# Reading a nanobody interface, one variant at a time

We begin with two sequences, numbered sequentially along each chain shown. The target is an EfeO-type cupredoxin-like domain-containing protein from a Gemmatimonadota bacterium: MAVRSLTRAGVLLAALALAAPSRTGAQGTASERVQYVKVVGADYQFHAPASVEEGISVFHLVNAGSDVHQMTVIELGTGHTVKDFFDAMHAKGMPPAWAVTVGATPIIQKGTEALLALRLPPGKYVLACLIPASDGRSHTEKGMYQAFNVTPLAKAAAKPSAPAKAAPATPAKKP

The binder is a nanobody, a single antibody domain that reaches its target mainly through three loops, CDR1, CDR2 and CDR3. This is our first parent sequence: EVQLVESGGGVVQPGGSLRLSCVASRIISRLAAVAWYRQTPGNQRDWLATIINEARINYADSVKGRFTVSRDNAKNTVYLQMNSLRPEDTALYYCRDFSRMYWGQGTLVTVSS

Predicted complex (target, then binder):
């Protein structure tokens, strides 16, 4: 190019292919982290982390209540809140089309436990126990739900090639 | 796409019986938590009975002693046996699955001469 000139189209296509996301996409699947996520269910609430990183999460549900419980994991659509989800559920008696159930534990008895392994992309989610209580009202109507976020993988592992620019924040160190 | 299908509704005289069925329209995992509701025009759906697995069954006071919920795991089907039917039991009857929060389309029960 004249490397900076025009064969850039040819070589940079190759270099862009080399600089392109060879590290961002496919590699992550081979070494993806697995997170353990403890969830305690009580009558009637969940105790769980408010966020997890994207990837595989193994949810460990412990039923510490006296009622039966199930943990259902629901992905909320972009721009929707937990309130939007439950307002729609109340109005129609069914989940809105923009909310996706991504998995659920079995229904477990008091004093027992279950595992649920899910691959979760970044986004907003809710844990919910949708089981009716003995009076016919759902456990979510009694408060048994908890929002959580799935965050992108820590960017510290990604190389920021972009900013070329810039001034590296560092003043010149004197070597 | 998975849907619930209620069946077994019909016209019956007071004092009669009907058995309603609730089944998924596709092969799915077991219907573990199912409830029955009914609705008359202009009113909200009334909860009637819930079955969770084989072990937990609950009834609304209005139907206790007359209605029985049960399941057949081999057929992945939940039933509502309705005995001693009264004109006030005339309604559209629905089942609801709580693992996926689906409703069926309902089956009509008419109790009249």

## The site and the parent sequence

Every structure here is a computer model, and every binding outcome is an estimate made from such models; nothing has been measured.

The target offers mostly loops. Val68, Ile107, Leu130, Ile131 and Pro132 give it a greasy surface, Met89 and Pro95 add another greasy patch, and Asp67 supplies a negative charge.

On the binder, Ile52 in CDR2 lies against the target's Val68 and Ile107, Arg56 forms a salt bridge with Asp67, and Asn58 meets Ser134. In CDR3, Phe98 covers Leu130 and Pro132, while Met101 sits among Met89, Pro95 and Leu130. Arg96 and the framework residue Trp103 hydrogen-bond to the backbone of Gly93, and Trp47, also framework, rests on Asp135 and Gly136.

Each variant is built on the current parent sequence and replaces it only if predicted to bind better.

## The tips of CDR2 and CDR3

Our first variant pairs N58Y in CDR2 with S99L in CDR3. Seemingly, its predicted affinity for the target, compared with that of the parent sequence, is higher. Ser99 only grazes the target's Gln70, whereas Leu99 lies against Gln70 and Ile107. Tyr58 keeps Ser134 and adds Ala133. A likely reason is that larger, greasier side chains cover more of this surface, though we can't divide the credit. Both mutations enter the parent sequence, where Ile52 and the binder's Ala33 now touch Pro132.

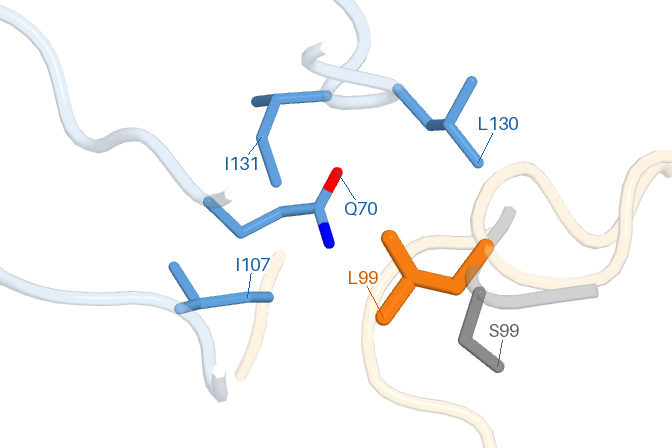
Close-up of S99L, with the old side chain gray, the new one orange, and target residues Gln70, Ile107, Leu130 and Ile131 blue. Only one of the repeated predictions is pictured each time, with dashes for its possible hydrogen bonds; the discussion ignores those that don't recur across predictions.

Next come N53L and A55R, both in CDR2. The modelled interaction between the target and this variant is essentially unaffected. Asn53 merely brushes Ile107; Leu53 settles against it, greasy on greasy. Residue 55 has no steady target contact as alanine, and gains none as arginine. The extra contact at 53 perhaps adds too little to register. The parent sequence stays.

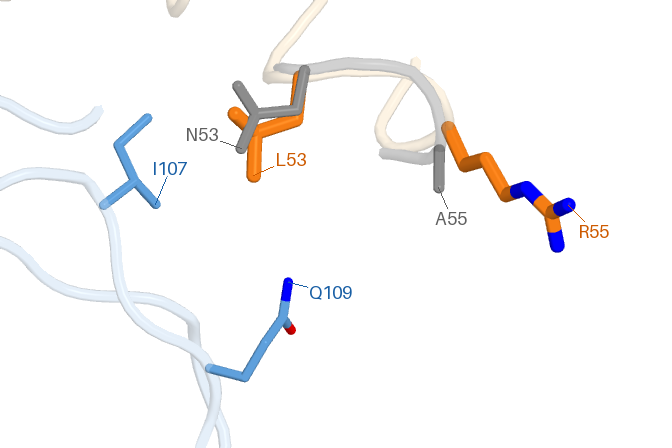
Close-up of N53L and A55R, with target residues Ile107 and Gln109.

Now S29P in CDR1 joins R56Y in CDR2. Taken together, they give a variant that may well bind the target as tightly as the parent sequence, by prediction. Residue 29 makes no steady contact either way. Tyr56 gives up the salt bridge with Asp67 but keeps Val68, and Tyr58 loses Ala133. Perhaps the aromatic ring's hold on Val68 makes up for the lost charge pairing. Again, the parent sequence is unchanged.

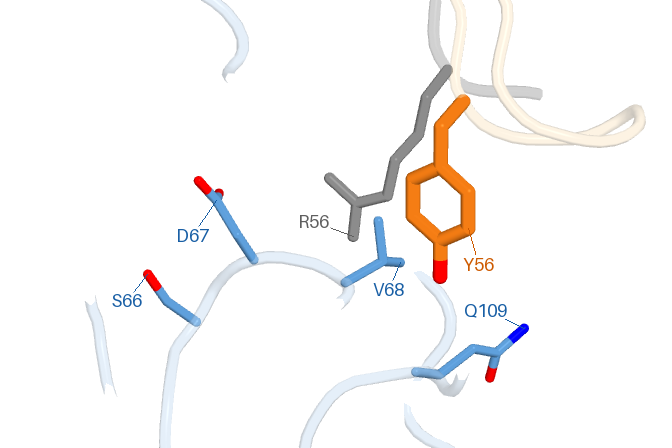
Close-up of R56Y, with target residues Ser66, Asp67, Val68 and Gln109.

## The greasy middle

This variant combines I52M and N53F in CDR2 with M101W in CDR3. Its modelled interaction loses a great deal of strength against the parent sequence. Yet the contacts grow: Met52 adds Val68 and Ile131 to Pro132, Phe53 gains Ile107, and Trp101 keeps Met89, Pro95 and Leu130 while adding Ile74 and Phe85. The contact list doesn't explain the drop, and we can't say which mutation is responsible. The variant is set aside.

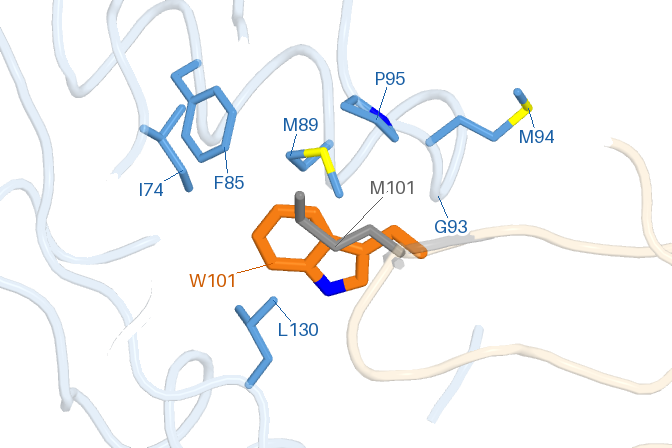
Close-up of M101W, with target residues Ile74, Phe85, Met89, Gly93, Met94, Pro95 and Leu130.

Here I52L meets L99Q. Once both are introduced, the nanobody becomes, by prediction, a much weaker binder. Leu52 still touches Pro132 and adds Ile131, but Gln99 lets go of Ile107 and only skims Gln70 and Thr105. Ala33 also loses Pro132. A polar side chain probably suits the greasy surface at Ile107 poorly. The parent sequence holds its place.

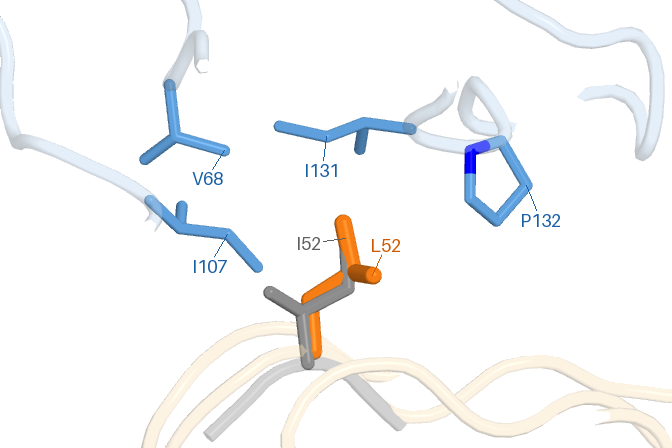
Close-up of I52L, with target residues Val68, Ile107, Ile131 and Pro132.

Two neighbours in CDR3 change next, F98W and L99Y. Computed against the parent sequence, the outcome is strongly negative for binding. Locally it looks healthy: Trp98 keeps Pro132 and Ser138 and gains Leu130, while Tyr99 keeps Gln70 and Ile107 and its side chain hydrogen-bonds to the backbone of Thr105. But Ala33 and Ile52 both come away from Pro132. Perhaps the two bulkier rings disturb their neighbours. We return to the parent sequence.

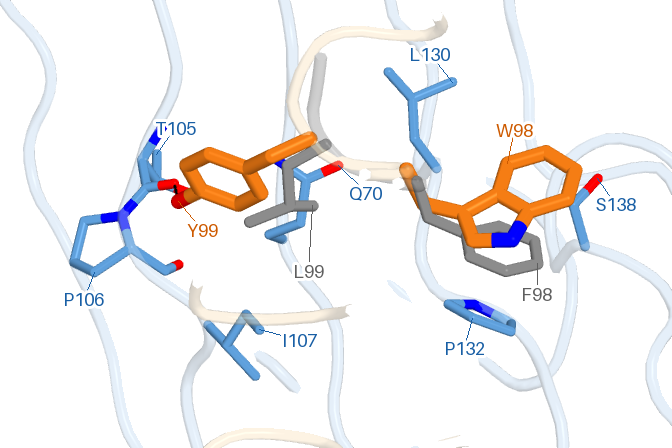
Close-up of L99Y and F98W, with target residues Gln70, Thr105, Pro106, Ile107, Leu130, Pro132 and Ser138.

## CDR1 and its neighbours

A33K in CDR1 now comes with N53S and R56D in CDR2. Seemingly, this variant's predicted affinity for the target, compared with that of the parent sequence, is far lower. The model doesn't settle on a reliable placement, so we can't read new contacts. In the parent, Ala33 touches Pro132 and Arg56 pairs with Asp67. Aspartate at 56 would bring a negative charge towards a negative charge, a plausible source of trouble. None of the three mutations is kept.

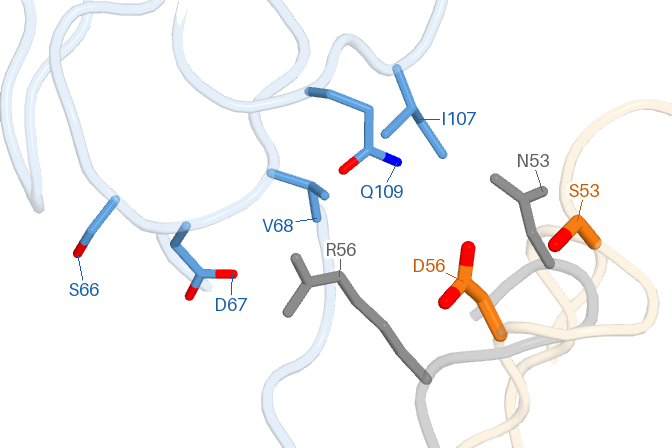
Close-up of R56D and N53S, with target residues Ser66, Asp67, Val68, Ile107 and Gln109.

Next, A33S goes with F98I. The predicted interaction between the target and this variant suffers badly. Ser33 loses Pro132 and just grazes Ile107. Ile98 keeps Pro132 and swaps Ser138 for Ile131, while Ile52 loses Pro132. Contact with that proline thins out, perhaps partly because serine is more polar than alanine. The parent sequence remains.

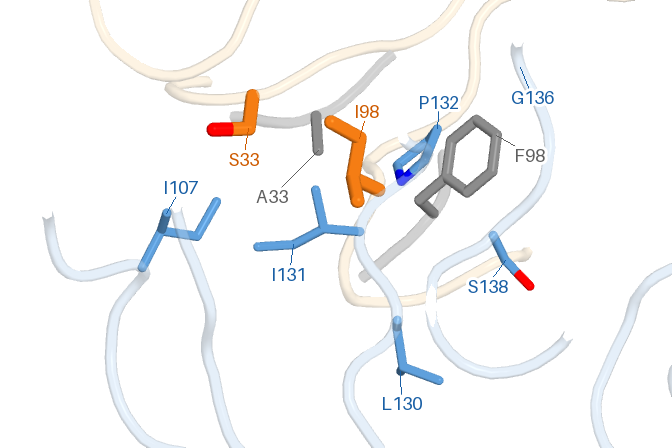
Close-up of F98I and A33S, with target residues Ile107, Leu130, Ile131, Pro132, Gly136 and Ser138.

N53K, R96N and L99V arrive together. By prediction, the variant may well bind the target far less tightly than the parent sequence. Lys53 only brushes Ile107, as Asn53 does, and residue 96 has no steady contact before or after. Val99 keeps Gln70 and Ile107, and its backbone hydrogen-bonds to Thr72. Still, Ala33 and Ile52 lose Pro132. Valine is smaller than leucine and may fill the space less well, but that alone hardly accounts for so large a fall. The parent sequence carries on.

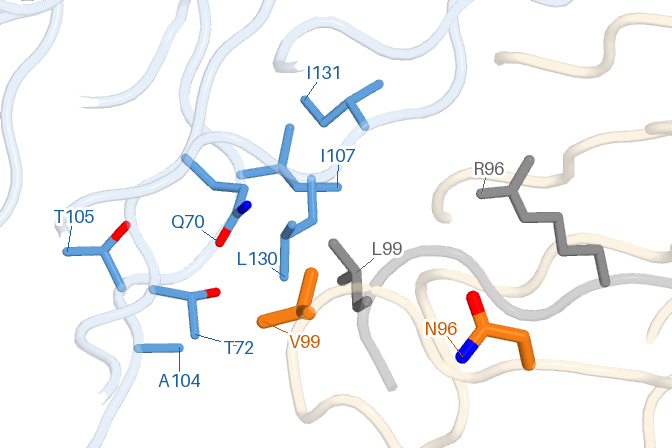
Close-up of L99V and R96N, with target residues Gln70, Thr72, Ala104, Thr105, Ile107, Leu130 and Ile131.

## From Ser134 across to Met89

This variant trims both ends of the interface, with Y58L and M101A. Its modelled interaction loses much of its strength against the parent sequence. Leu58 only skims Ser134, and Ala101 drops Met89 and Leu130, keeping a faint touch on Met94 and Pro95. The whole binder shifts; Phe98 picks up Leu130 and Ile131, while Leu99 loses Ile107. Alanine is probably too small to fill methionine's place. The parent sequence stands.

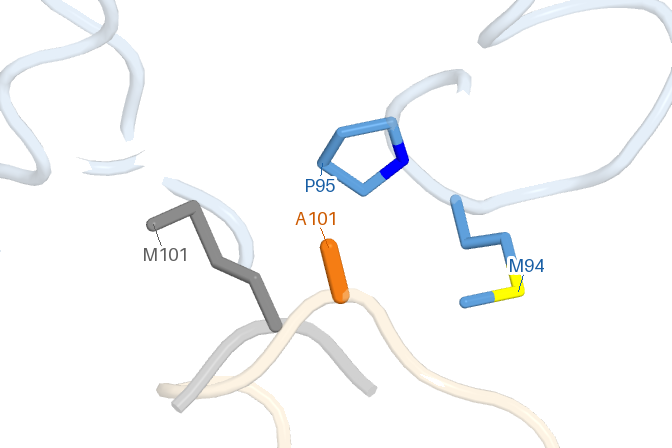
Close-up of M101A, with the old binder laid onto the new pose and target residues Met94 and Pro95.

T50V, Y58F and L99S follow. Once they are introduced, the nanobody is predicted to be a much weaker binder. Val50 keeps Thr50's contact with Pro132. Phe58 keeps Ser134 but loses Ala133, and Ser99 has no steady contact at all. The likeliest weak point is Ser99, too small and polar to cover Ile107, though the three changes aren't separated. The parent sequence is retained.

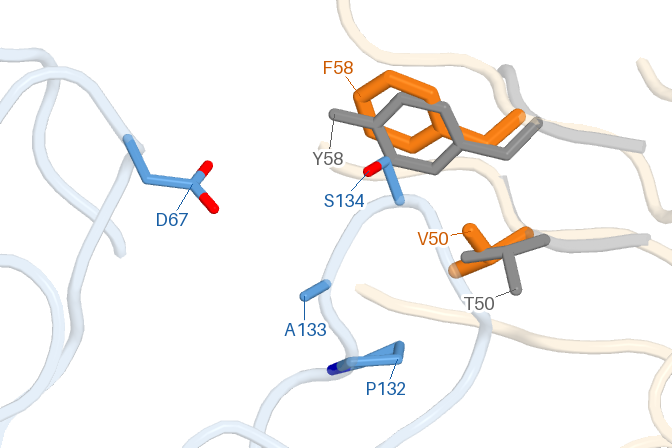
Close-up of Y58F and T50V, with target residues Asp67, Pro132, Ala133 and Ser134.

Now R56S is paired with L99V. Computed against the parent sequence, the outcome is strongly negative for binding. Ser56 loses both Asp67 and Val68, whereas the earlier Tyr56 holds on to Val68. Val99 keeps Ile107 but not Gln70, and Ala33 leaves Pro132. Serine is probably too short to replace arginine's reach. The variant is dropped.

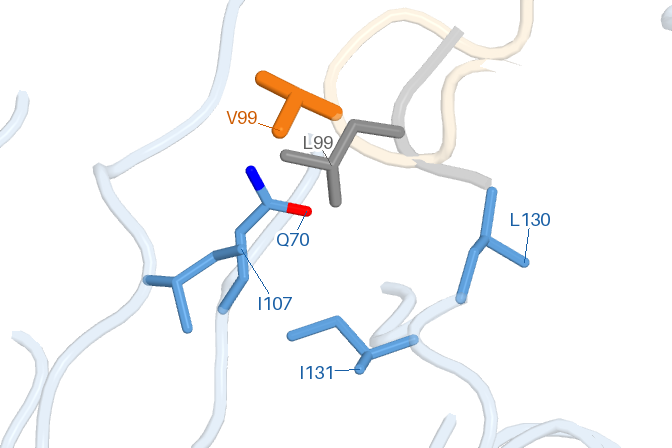
Close-up of L99V, with target residues Gln70, Ile107, Leu130 and Ile131.

## Residues 52, 98 and 99 again

I52T and L99M come next. Seemingly, this variant's predicted affinity, compared with that of the parent sequence, is much lower. No trustworthy placement emerges, so the new contacts are unknown. At stake are Ile52's contact with Pro132 and Leu99's with Gln70 and Ile107. Threonine is more polar than isoleucine, which may suit Pro132 less, but methionine's part remains open. The parent sequence stays put.

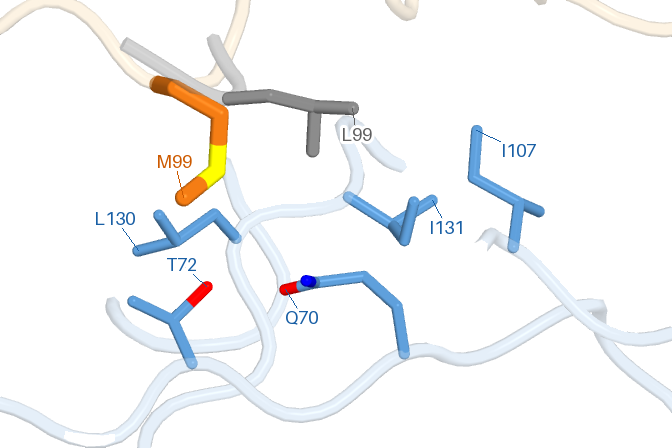
Close-up of L99M, with the variant laid onto the earlier design's pose and target residues Gln70, Thr72, Ile107, Leu130 and Ile131.

I52P, Y58F and F98P are tried together. The predicted interaction between the target and this variant suffers heavily. Once more the model can't place the binder dependably. Proline stiffens a backbone, so two of them in the binding loops may upset the shapes those loops need. The parent sequence is untouched.

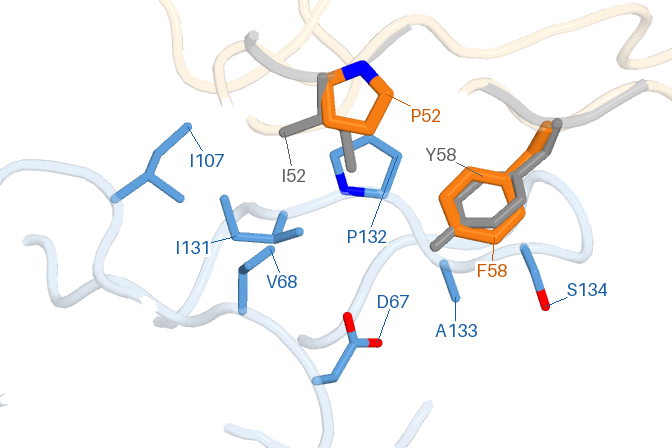
Close-up of Y58F and I52P, with the variant laid onto the earlier design's pose and target residues Asp67, Val68, Ile107, Ile131, Pro132, Ala133 and Ser134.

The next variant joins N53L and R56Y, both seen before in other company, with F98M. Taken as a set, it may well bind the target more tightly than the parent sequence, by prediction. Leu53 rests on Ile107. Tyr56 keeps Val68 without the salt bridge, and Met98 keeps Pro132 but not Ser138. Arg96 regains its hydrogen bond to the backbone of Gly93, although Ala33 loses Pro132. Flexible, greasy methionine may simply fit well here, but F98M is never tested alone. All three mutations are carried forward.

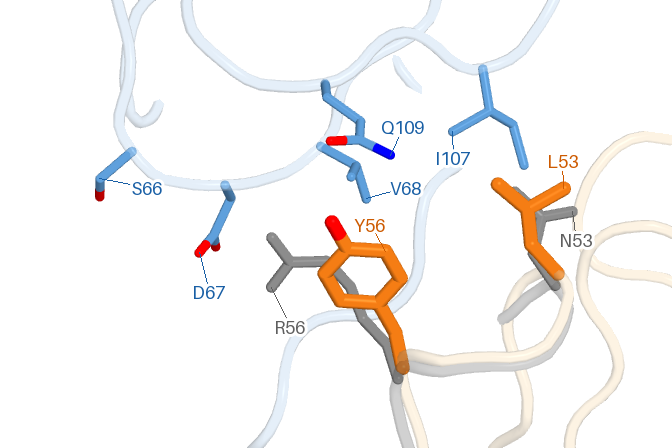
Close-up of R56Y and N53L, with target residues Ser66, Asp67, Val68, Ile107 and Gln109.

## The whole interface

That variant is the best of the series, predicted to bind far better than the starting design. It carries N53L, R56Y, N58Y, F98M and S99L: EVQLVESGGGVVQPGGSLRLSCVASRIISRLAAVAWYRQTPGNQRDWLATIILEAYIYYADSVKGRFTVSRDNAKNTVYLQMNSLRPEDTALYYCRDMLRMYWGQGTLVTVSS

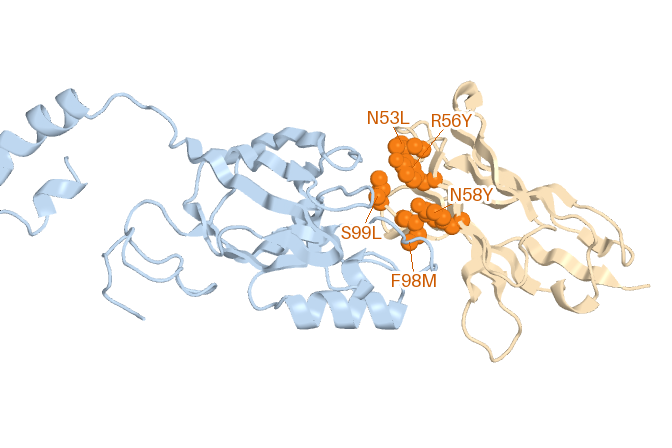
The whole final complex, with the target pale blue, the binder pale orange, and the side chains that differ from the start shown as orange spheres.

## What this target wants from a binder

The predictions favor a greasy centre. Position 99 wants leucine against Gln70 and Ile107; glutamine, serine, valine, tyrosine and methionine all appear in much weaker variants, though never alone. Position 52 favors isoleucine near Pro132, and position 101 favors methionine among Met89, Pro95 and Leu130. Position 98 does best as methionine, with phenylalanine serviceable before it.

Around that centre, leucine at 53 suits Ile107, and tyrosine at 58 suits Ala133 and Ser134. At 56, either arginine or tyrosine is tolerated, which suggests that contact with Val68 matters at least as much as the salt bridge. Trp47, Arg96 and Trp103 complete the modelled interface and are best left alone, although only Arg96 is ever varied.

What to avoid, then, is a polar residue at 99, a negative charge at 56 beside Asp67, a shrunken side chain at 101, and proline at 52 or 98. Added bulk is no safe bet either: the variant with Trp101 gains contacts and is still predicted to bind far worse. Since most mutations travel in company, treat these as leanings, not rules.